Fitting a nanobody to a FeoA domain protein

This site posed a problem of mixed chemistry: a binder had to cover a greasy patch rich in methionine, pair with the backbone of an adjoining strand, and accommodate nearby charges of both signs. The target was a FeoA domain protein from Eubacteriales, and the binder was a nanobody. All structures and effects on binding came from a predictive model's assessment of the interface, and none was measured.

Target sequence: MPISFVTEGKSVKIKNIQMNEKMGKKIKEMGFNIGADVEVVKNDGASLILGIQGSRVAISRGMAQKIIVE

Starting nanobody: QGQLVESGGGLVQPGGSLRLSCADAGDLFSTFAMAWYRQAPGKERELVARITSGGSTYYADFVKGRFTISRDNAKSTLYLQMNSLKPEDTAMYYCARIVDADPDDSMEYWGQGTRVTVSA

Structure prediction before any mutation:
Amino acid sequence: MPISFVTEGKSVKIKNIQMNEKMGKKIKEMGFNIGADVEVVKNDGASLILGIQGSRVAISRGMAQKIIVE
Amino acid sequence: QGQLVESGGGLVQPGGSLRLSCADAGDLFSTFAMAWYRQAPGKERELVARITSGGSTYYADFVKGRFTISRDNAKSTLYLQMNSLKPEDTAMYYCARIVDADPDDSMEYWGQGTRVTVSA
């Protein structure tokens, strides 16, 4: 399911990234790799704050819908 | 990993100067817009300065004239020169990569921060 649907406080694993190659390479530098663990720190419906590899990432809902988790 | 590592924070007296550095361990530094944010205790994180991949700069009104953002793409490093520091500048300072896909799609990746304390 898209990470945008994950409840605050939950951790999930990245299954797939539905972005073009250029954008996919950029976000992989931020730790968004298949199988990586991601914590949803905040989800206000318009944006998310994620915890990944000890760093924080702010992401819009639209971009979060392209990150598929399990 | 492509982590961002801030350094150069510390304790300084009012009127003093600090130079913050942010090393980007990734391979794509030159393709990102970069920013400095800060967060004082009990306050929300706020933008300090932003620089595009092409070098164009923007400053928040409260820091204009005192701080200078710059980047060195050859060294994959972002800088913030902070002059005429005031006690209200006391905060954790964060380096950020910025990715904007379109007006509604964005991502900002933050480093761990470096602490700046300005005390009399």
């Amino acid at each position: 399911m898209p990470i945008s649907f994950v409840t605050e406080g939950k951790s999930v694993k990245i299954k797939n990234i539905q972005m073009n190659e250029k954008m996919g390479k950029k976000i992989k530098e931020m730790g968004f790799n298949i199988g990586a663990d991601v914590e949803v720190v905040k989800n206000d419906g318009a944006s998310l704050i994620l915890g990944i590899q000890g760093s924080r990432v702010a992401i819009s809902r639209g971009m979060a819908q392209k990150i598929i988790v399990e | 990993q492509g982590q961002l590592v801030e350094s150069g924070g510390g304790l300084v007296q009012p009127g003093g100067s600090l130079r913050l550095s942010c090393a980007d361990a990734g391979d794509l530094f030159s393709t990102f817009a970069m920013a400095w944010y800060r967060q004082a205790p009990g306050k929300e994180r706020e933008l300090v300065a932003r620089i595009t991949s092409g070098g164009s700069t923007y400053y928040a009104d409260f820091v204009k004239g005192r701080f200078t953002i710059s980047r060195d793409n050859a060294k994959s490093t972002l800088y913030l020169q902070m002059n005429s520091l005031k006690p209200e500048d006391t905060a954790m300072y964060y380096c950020a990569r910025i990715v904007d896909a379109d007006p509604d799609d964005s991502m900002e990746y933050w480093g761990q921060g470096t602490r700046v304390t300005v005390s009399a």

Residues are numbered sequentially along each chain, without an antibody scheme. At the start, the binder's Ser106, Glu108 and Trp110 paired backbone to backbone with target Ser60, Ala58 and Arg56. Met107, in the binder's CDR3 loop, lay among target Ile27, Met30, Phe32, Val57, Ile59 and Met63, while CDR1 rested on the target helix bearing Lys26 and Glu29. Each variant was made from and compared with the best design so far, called the reference.

Serine in place of Thr31, with phenylalanine in place of Met107, rendered the binder far less sticky toward the target in the prediction. No reliable bound arrangement emerged. Thr31 had only grazed target Lys26, whereas Met107 had filled the hydrophobic patch. A rigid ring may have suited that space less well than a flexible chain, but the two substitutions were not separated.

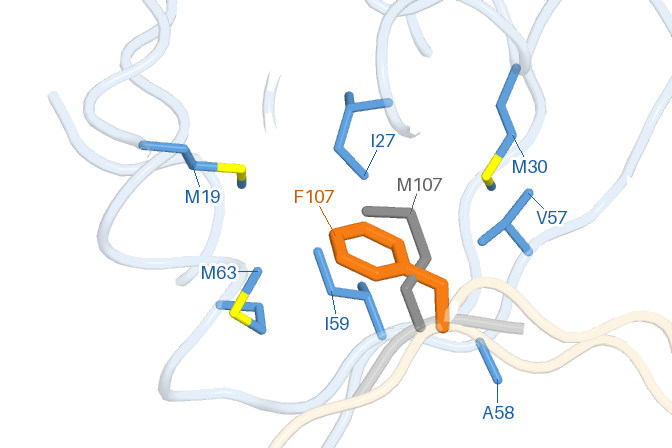
Phenylalanine (orange) in place of binder Met107 (gray), with target residues in blue, including Ile27, Met30, Val57 and Met63. Throughout, dashed lines are the polar contacts of just the one model drawn; only those that persist from model to model count as bonds in the text.

Against the reference, glycine in place of Asp105 with phenylalanine in place of Met107 was predicted to leave the nanobody a poorer binder. The ring reached target Met19 and Ile67 but gave up Met30 and Val57. Glycine lost the aspartate's salt bridge to target Lys66 and its hydrogen bond to the Met63 backbone, and binder Asp104 let go of target Ser60. New contacts with target Lys26 apparently did not compensate.

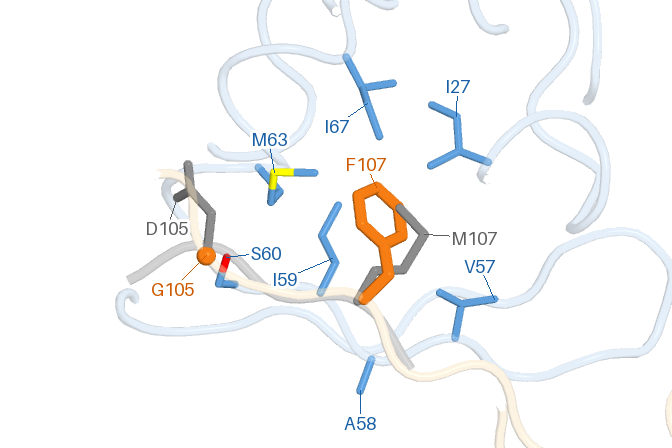
Phenylalanine in place of Met107 and glycine in place of Asp105, near target Ile59, Ser60, Met63 and Ile67.

The variant with glutamate in place of Thr31 and aspartate in place of Tyr109, set against the reference, was a stronger predicted binder. In CDR1, Glu31 made a backbone hydrogen bond to target Lys26. In CDR3, Asp109 still touched target Met30 but lost the tyrosine's contacts with Ser55 and Val57. Elsewhere, binder Arg97 gained a salt bridge to target Glu29 and binder Val99 reached target Lys26. These gains along the helix may have outweighed the losses, and both substitutions were carried forward.

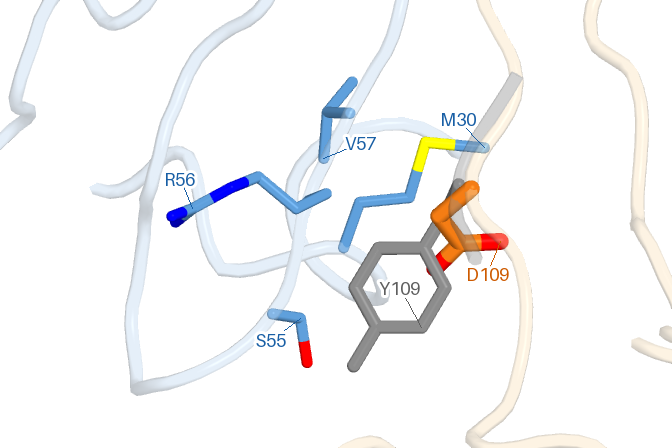
Aspartate in place of Tyr109, with target Met30, Ser55, Arg56 and Val57.

The bottom line on leucine in place of Asp104 was far poorer predicted binding. This CDR3 aspartate had only brushed target Ser60, yet the variant could not be placed with confidence. The contacts did not explain the result, though an aspartate can support the shape of its own loop in ways that leucine cannot.

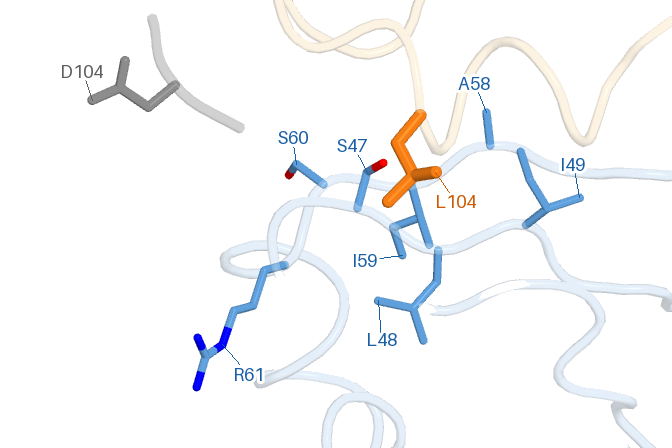
Leucine in place of Asp104, overlaid on the reference pose near target Ile59, Ser60 and Arg61.

Leucine in place of the binder's Phe32, alanine in place of Asp104 and tyrosine in place of Asp109 made the modelled binder much less sticky. Leu32 still lay against target Lys26, Ala104 made a backbone hydrogen bond to target Ser60, and Tyr109 recovered target Ser55 and Val57. However, the salt bridge from binder Arg97 to target Glu29 disappeared. The contacts hardly accounted for so large a decline, and removing Asp104 may again have mattered.

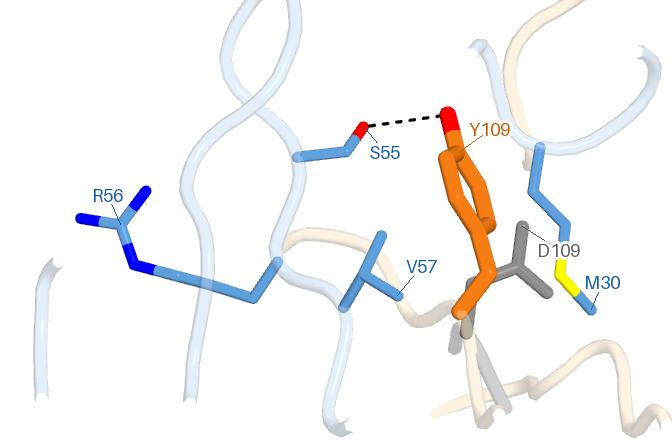
Tyrosine in place of Asp109, beside target Met30, Ser55, Arg56 and Val57.

Compared with the reference, asparagine in place of Arg97 and serine in place of Asp104 were predicted to leave a far poorer binder, with no dependable pose. From CDR3, Arg97 had engaged both the charge and the backbone of target Glu29 while leaning on Met30. Asparagine has neither that reach nor that charge, although the accompanying loss of Asp104 prevented a clean attribution.

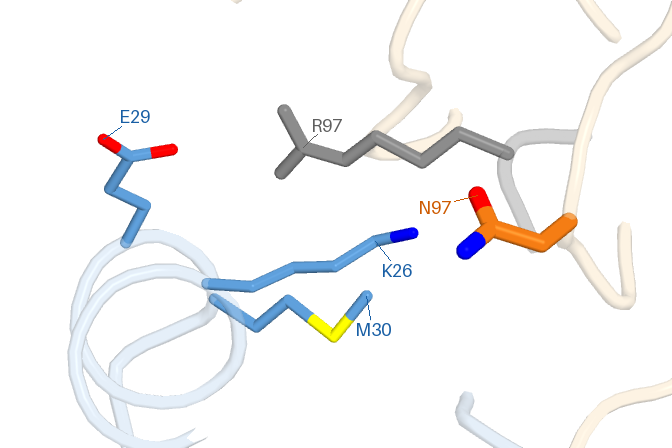
Asparagine in place of Arg97, with target Lys26, Glu29 and Met30.

The variant carrying leucine in place of Gly26, threonine in place of Arg97 and glycine in place of Asp104 was computed to be a much weaker binder than the reference. Its position on the target was uncertain. Gly26 in CDR1 had scarcely met target Glu29, but glycine permits backbone turns that leucine resists. Short, neutral threonine also could not supply the arginine's salt bridge, and glycine at 104 may have loosened CDR3.

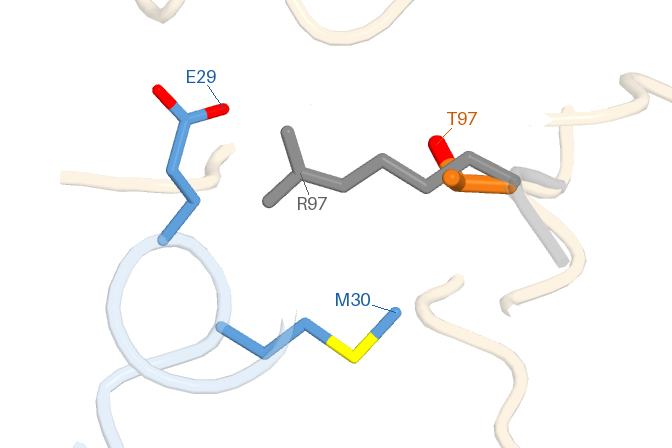
Threonine in place of Arg97, overlaid on the reference pose beside target Glu29 and Met30.

For tyrosine in place of Arg97 with phenylalanine in place of Ala101, the upshot was far poorer predicted binding. No convincing complex formed in the model. Ala101 in CDR3 had lightly touched target Met23 and Met63, and methionines often welcome an aromatic neighbour. Here the ring may have lacked room, or any benefit may have been masked by losing the arginine's hold on target Glu29.

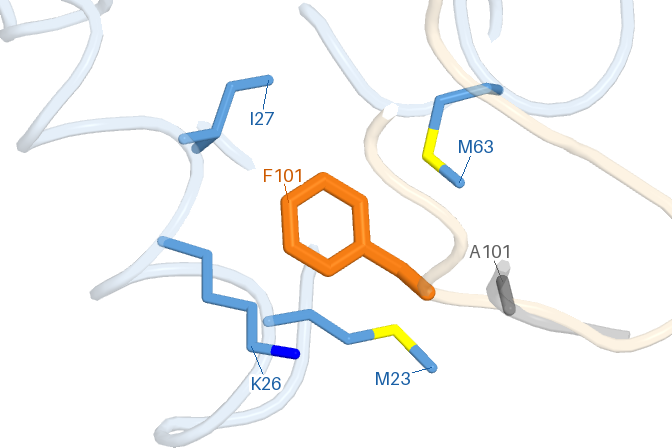
Phenylalanine in place of Ala101, with target Met23, Lys26, Ile27 and Met63.

Tyrosine in place of Gly26 and asparagine in place of Ser106 were expected to render the binder far less sticky, and its placement became unreliable. Ser106 had held target Ser60 through backbone hydrogen bonds, which asparagine could in principle also make. A bulky ring at the CDR1 glycine or an altered CDR3 conformation could have been responsible, but the contacts did not settle it.

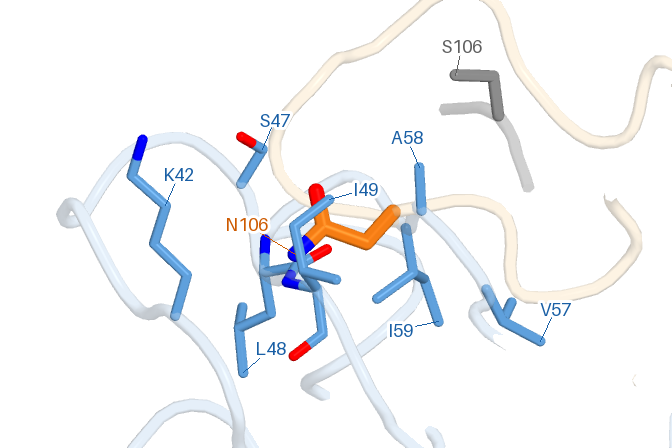
Asparagine in place of Ser106, overlaid on the reference pose near target Ser47, Ala58 and Ile59.

Against the reference, glutamate in place of Asp27 was predicted to leave binding about unchanged. This CDR1 position kept its backbone hydrogen bond to target Glu29, and the longer side chain no longer held its negative charge close to that residue. Relieving the repulsion seemed to be worth little, so Asp27 stayed.

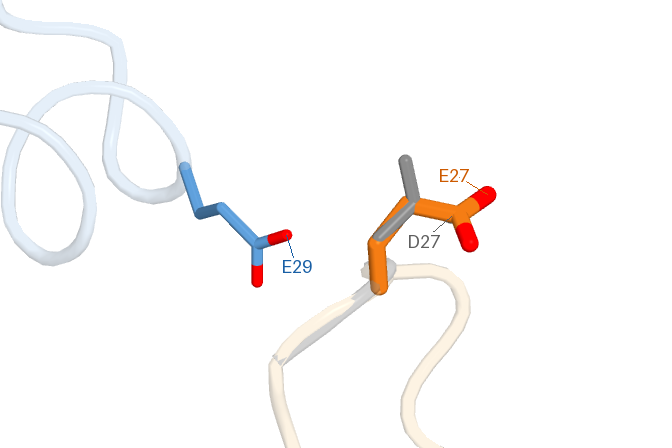
Glutamate in place of Asp27, beside target Glu29.

The variant with tryptophan in place of Ser106, set against the reference, was modelled as a stronger binder. It preserved the backbone hydrogen bonds to target Ser60 and spread its indole ring over Ser47, Ala58, Ile59 and Ser60. That added packing probably explained the gain, which came even though binder Arg97 lost its hydrogen bond to the backbone of target Glu29. Trp106 became part of the reference.

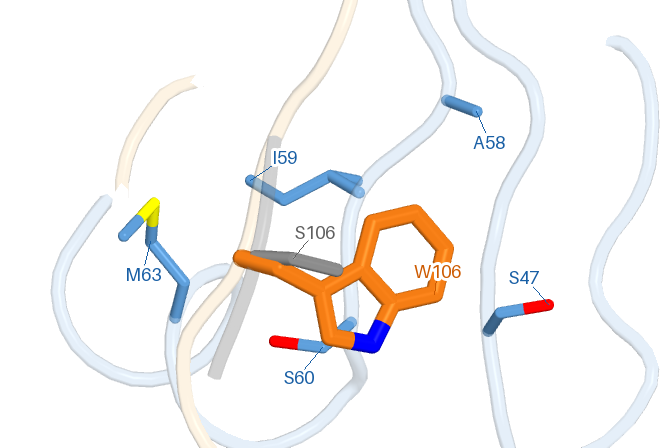
Tryptophan in place of Ser106, with target Ser47, Ala58, Ile59 and Ser60.

The net result of leucine in place of the binder's Phe32 and glycine in place of Arg97 was much poorer computed binding, without a trustworthy pose. The phenylalanine had rested on target Lys26, and the arginine had engaged target Glu29 and Met30. Shrinking both presumably removed too much support from that helix.

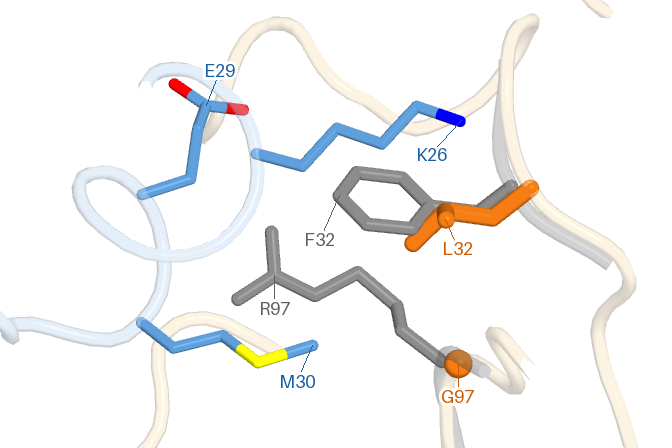
Leucine in place of binder Phe32 and glycine in place of Arg97, overlaid on the reference pose with target Lys26, Glu29 and Met30.

Arginine in place of Leu28, leucine in place of Asp100 and methionine in place of Glu108 rendered the binder far less sticky in the model, which found no secure placement. Leu28 in CDR1 had nestled against target Lys25, Lys26 and Glu29, so arginine may have been repelled by the lysines. Asp100 had only skimmed target Met23 and Met63, and Glu108 had bonded to target Ala58 through its backbone, but either could also have helped to shape CDR3.

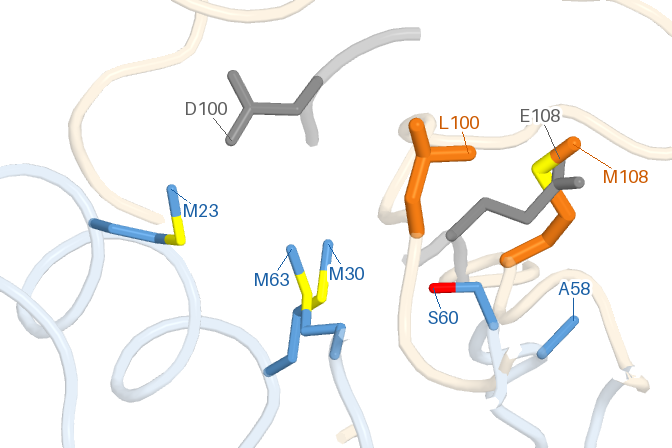
Leucine in place of Asp100 and methionine in place of Glu108, overlaid on the reference pose near target Met23, Ala58 and Met63.

Relative to the reference, histidine in place of Asp27 with tyrosine in place of Trp106 was predicted to leave a far poorer binder. Tyrosine kept the hydrogen bonds to target Ser60, but its smaller ring no longer covered Ser47 or Ala58. Histidine removed a like charge near target Glu29, while neighbouring binder Leu28 lost its packing against target Lys26 and its hydrogen bond to Glu29. Both loops may therefore have contributed, despite some new packing elsewhere.

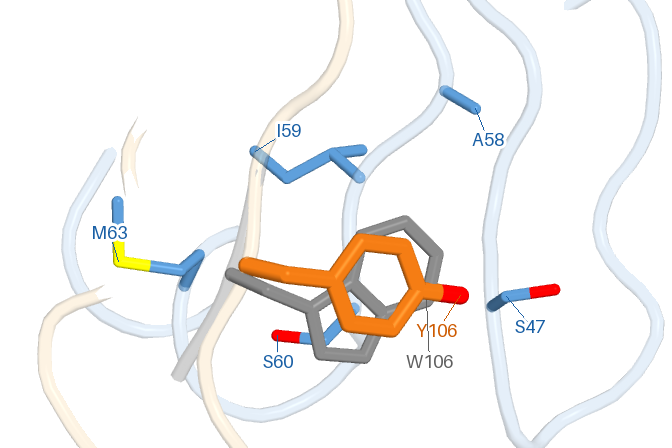
Tyrosine in place of Trp106, with target Ser47, Ala58, Ile59 and Ser60.

The variant with asparagine in place of Gly26, lysine in place of Arg97 and proline in place of Asp105 was a much weaker predicted binder than the reference, and its pose was unresolved. Lysine retained the positive charge but lacked arginine's broad hydrogen-bonding group. Proline could not reproduce the bonds from Asp105 to target Lys66 and the Met63 backbone, and it may also have distorted the loop.

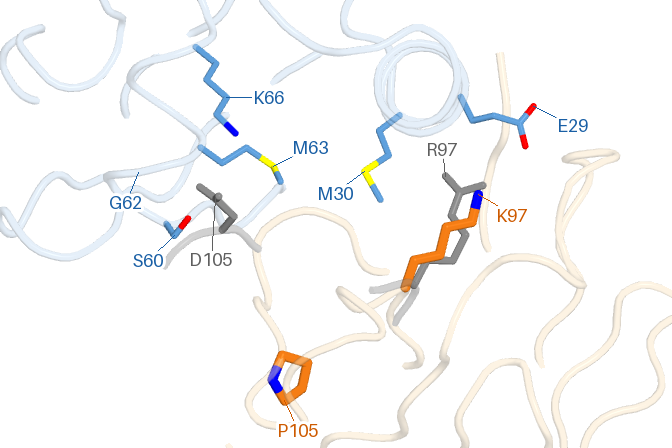
Proline in place of Asp105 and lysine in place of Arg97, overlaid on the reference pose with target Glu29, Met30, Met63 and Lys66.

The bottom line on tyrosine in place of Arg97, made alone, was far poorer predicted binding. The nanobody again had no well-defined position. This variant isolated the arginine and suggested that a large neutral ring could not replace a side chain that both paired with target Glu29 and lay along Met30.

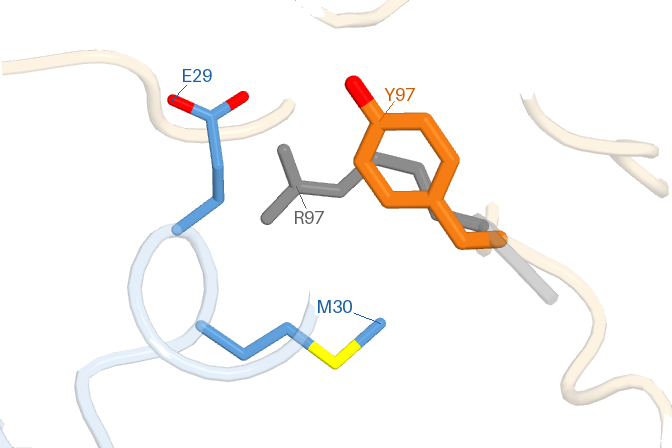
Tyrosine in place of Arg97, overlaid on the reference pose beside target Glu29 and Met30.

Glycine in place of Asp105, phenylalanine in place of Met107 and isoleucine in place of Asp109 were computed to make the binder much less sticky. No credible pose remained to inspect. The first two had already fared poorly together, at the cost of the salt bridge to target Lys66 and the methionine's fit. A hydrophobic residue at 109, previously next to target Met30, did not rescue them.

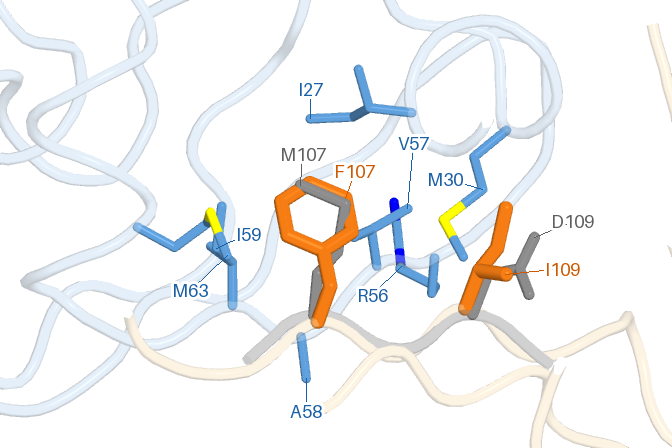
Phenylalanine in place of Met107 and isoleucine in place of Asp109, near target Ile27, Met30, Val57 and Ile59.

Against the reference, isoleucine in place of Val99, glycine in place of Asp102 and tyrosine in place of Asp109 were predicted to leave a better binder. Ile99 met the same target residues as valine, Met23, Lys26 and Met30, with a little more hydrocarbon. Tyr109 regained its packing against target Ser55 and Val57 and its hydrogen bond to Ser55. Position 102 had no lasting target contact before or after. Among other shifts, binder Arg97 exchanged its salt bridge with target Glu29 for a hydrogen bond to that residue's backbone, binder Asp104 reached the backbone of target Gly62, and binder Glu31 lost its bond to target Lys26. All three CDR3 substitutions were kept, and none could be credited alone.

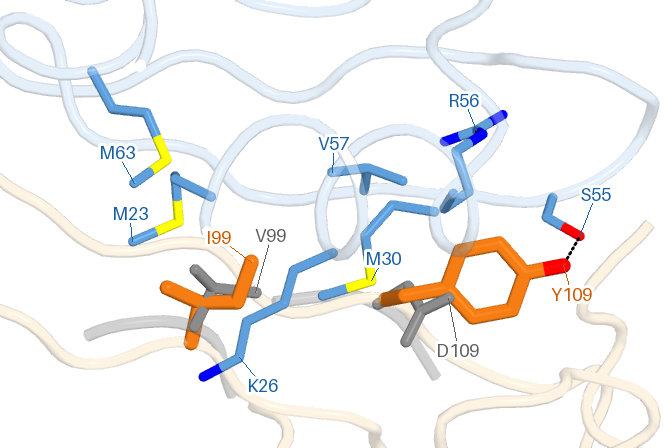
Isoleucine in place of Val99 and tyrosine in place of Asp109, with target Met23, Lys26, Met30, Ser55 and Val57.

That variant was the best overall, with a confidently modelled interface and far better predicted binding than the start. It differed from the starting nanobody by Glu31, Ile99, Gly102 and Trp106.

Final nanobody: QGQLVESGGGLVQPGGSLRLSCADAGDLFSEFAMAWYRQAPGKERELVARITSGGSTYYADFVKGRFTISRDNAKSTLYLQMNSLKPEDTAMYYCARIIDAGPDDWMEYWGQGTRVTVSA

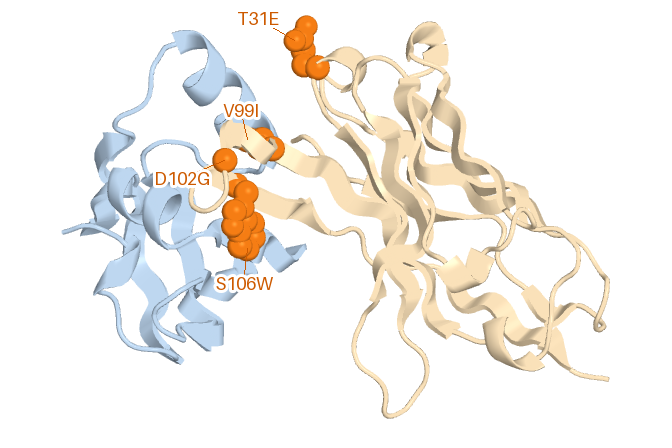
The whole final complex, with the target pale blue, the binder pale orange and the side chains that differ from the start as orange spheres.

The predictions favored a binder that paired its backbone with the target strand at positions 106, 108 and 110 and added well-fitted side chains around that pairing. Tryptophan at 106 gave the only gain traced to a single substitution. Flexible methionine at 107 suited the hydrophobic patch, an aliphatic residue at 99 covered target Met23 and Met30, and the binder's Leu28 and Phe32 supported the helix. Tyrosine at 109 reached target Ser55 and Val57, although its value was never separated from accompanying substitutions. Among the binder's polar residues, the predictions favored arginine at 97 facing target Glu29, aspartate at 105 facing target Lys66, and aspartate at 104 even when it made little contact.

They argued against replacing Arg97 or Asp104 and, on the evidence of combined substitutions only, against phenylalanine at 107, leucine at 32, the loss of Asp105 or a larger residue at Gly26. Easing the like-charge contact at binder position 27 brought no clear predicted benefit.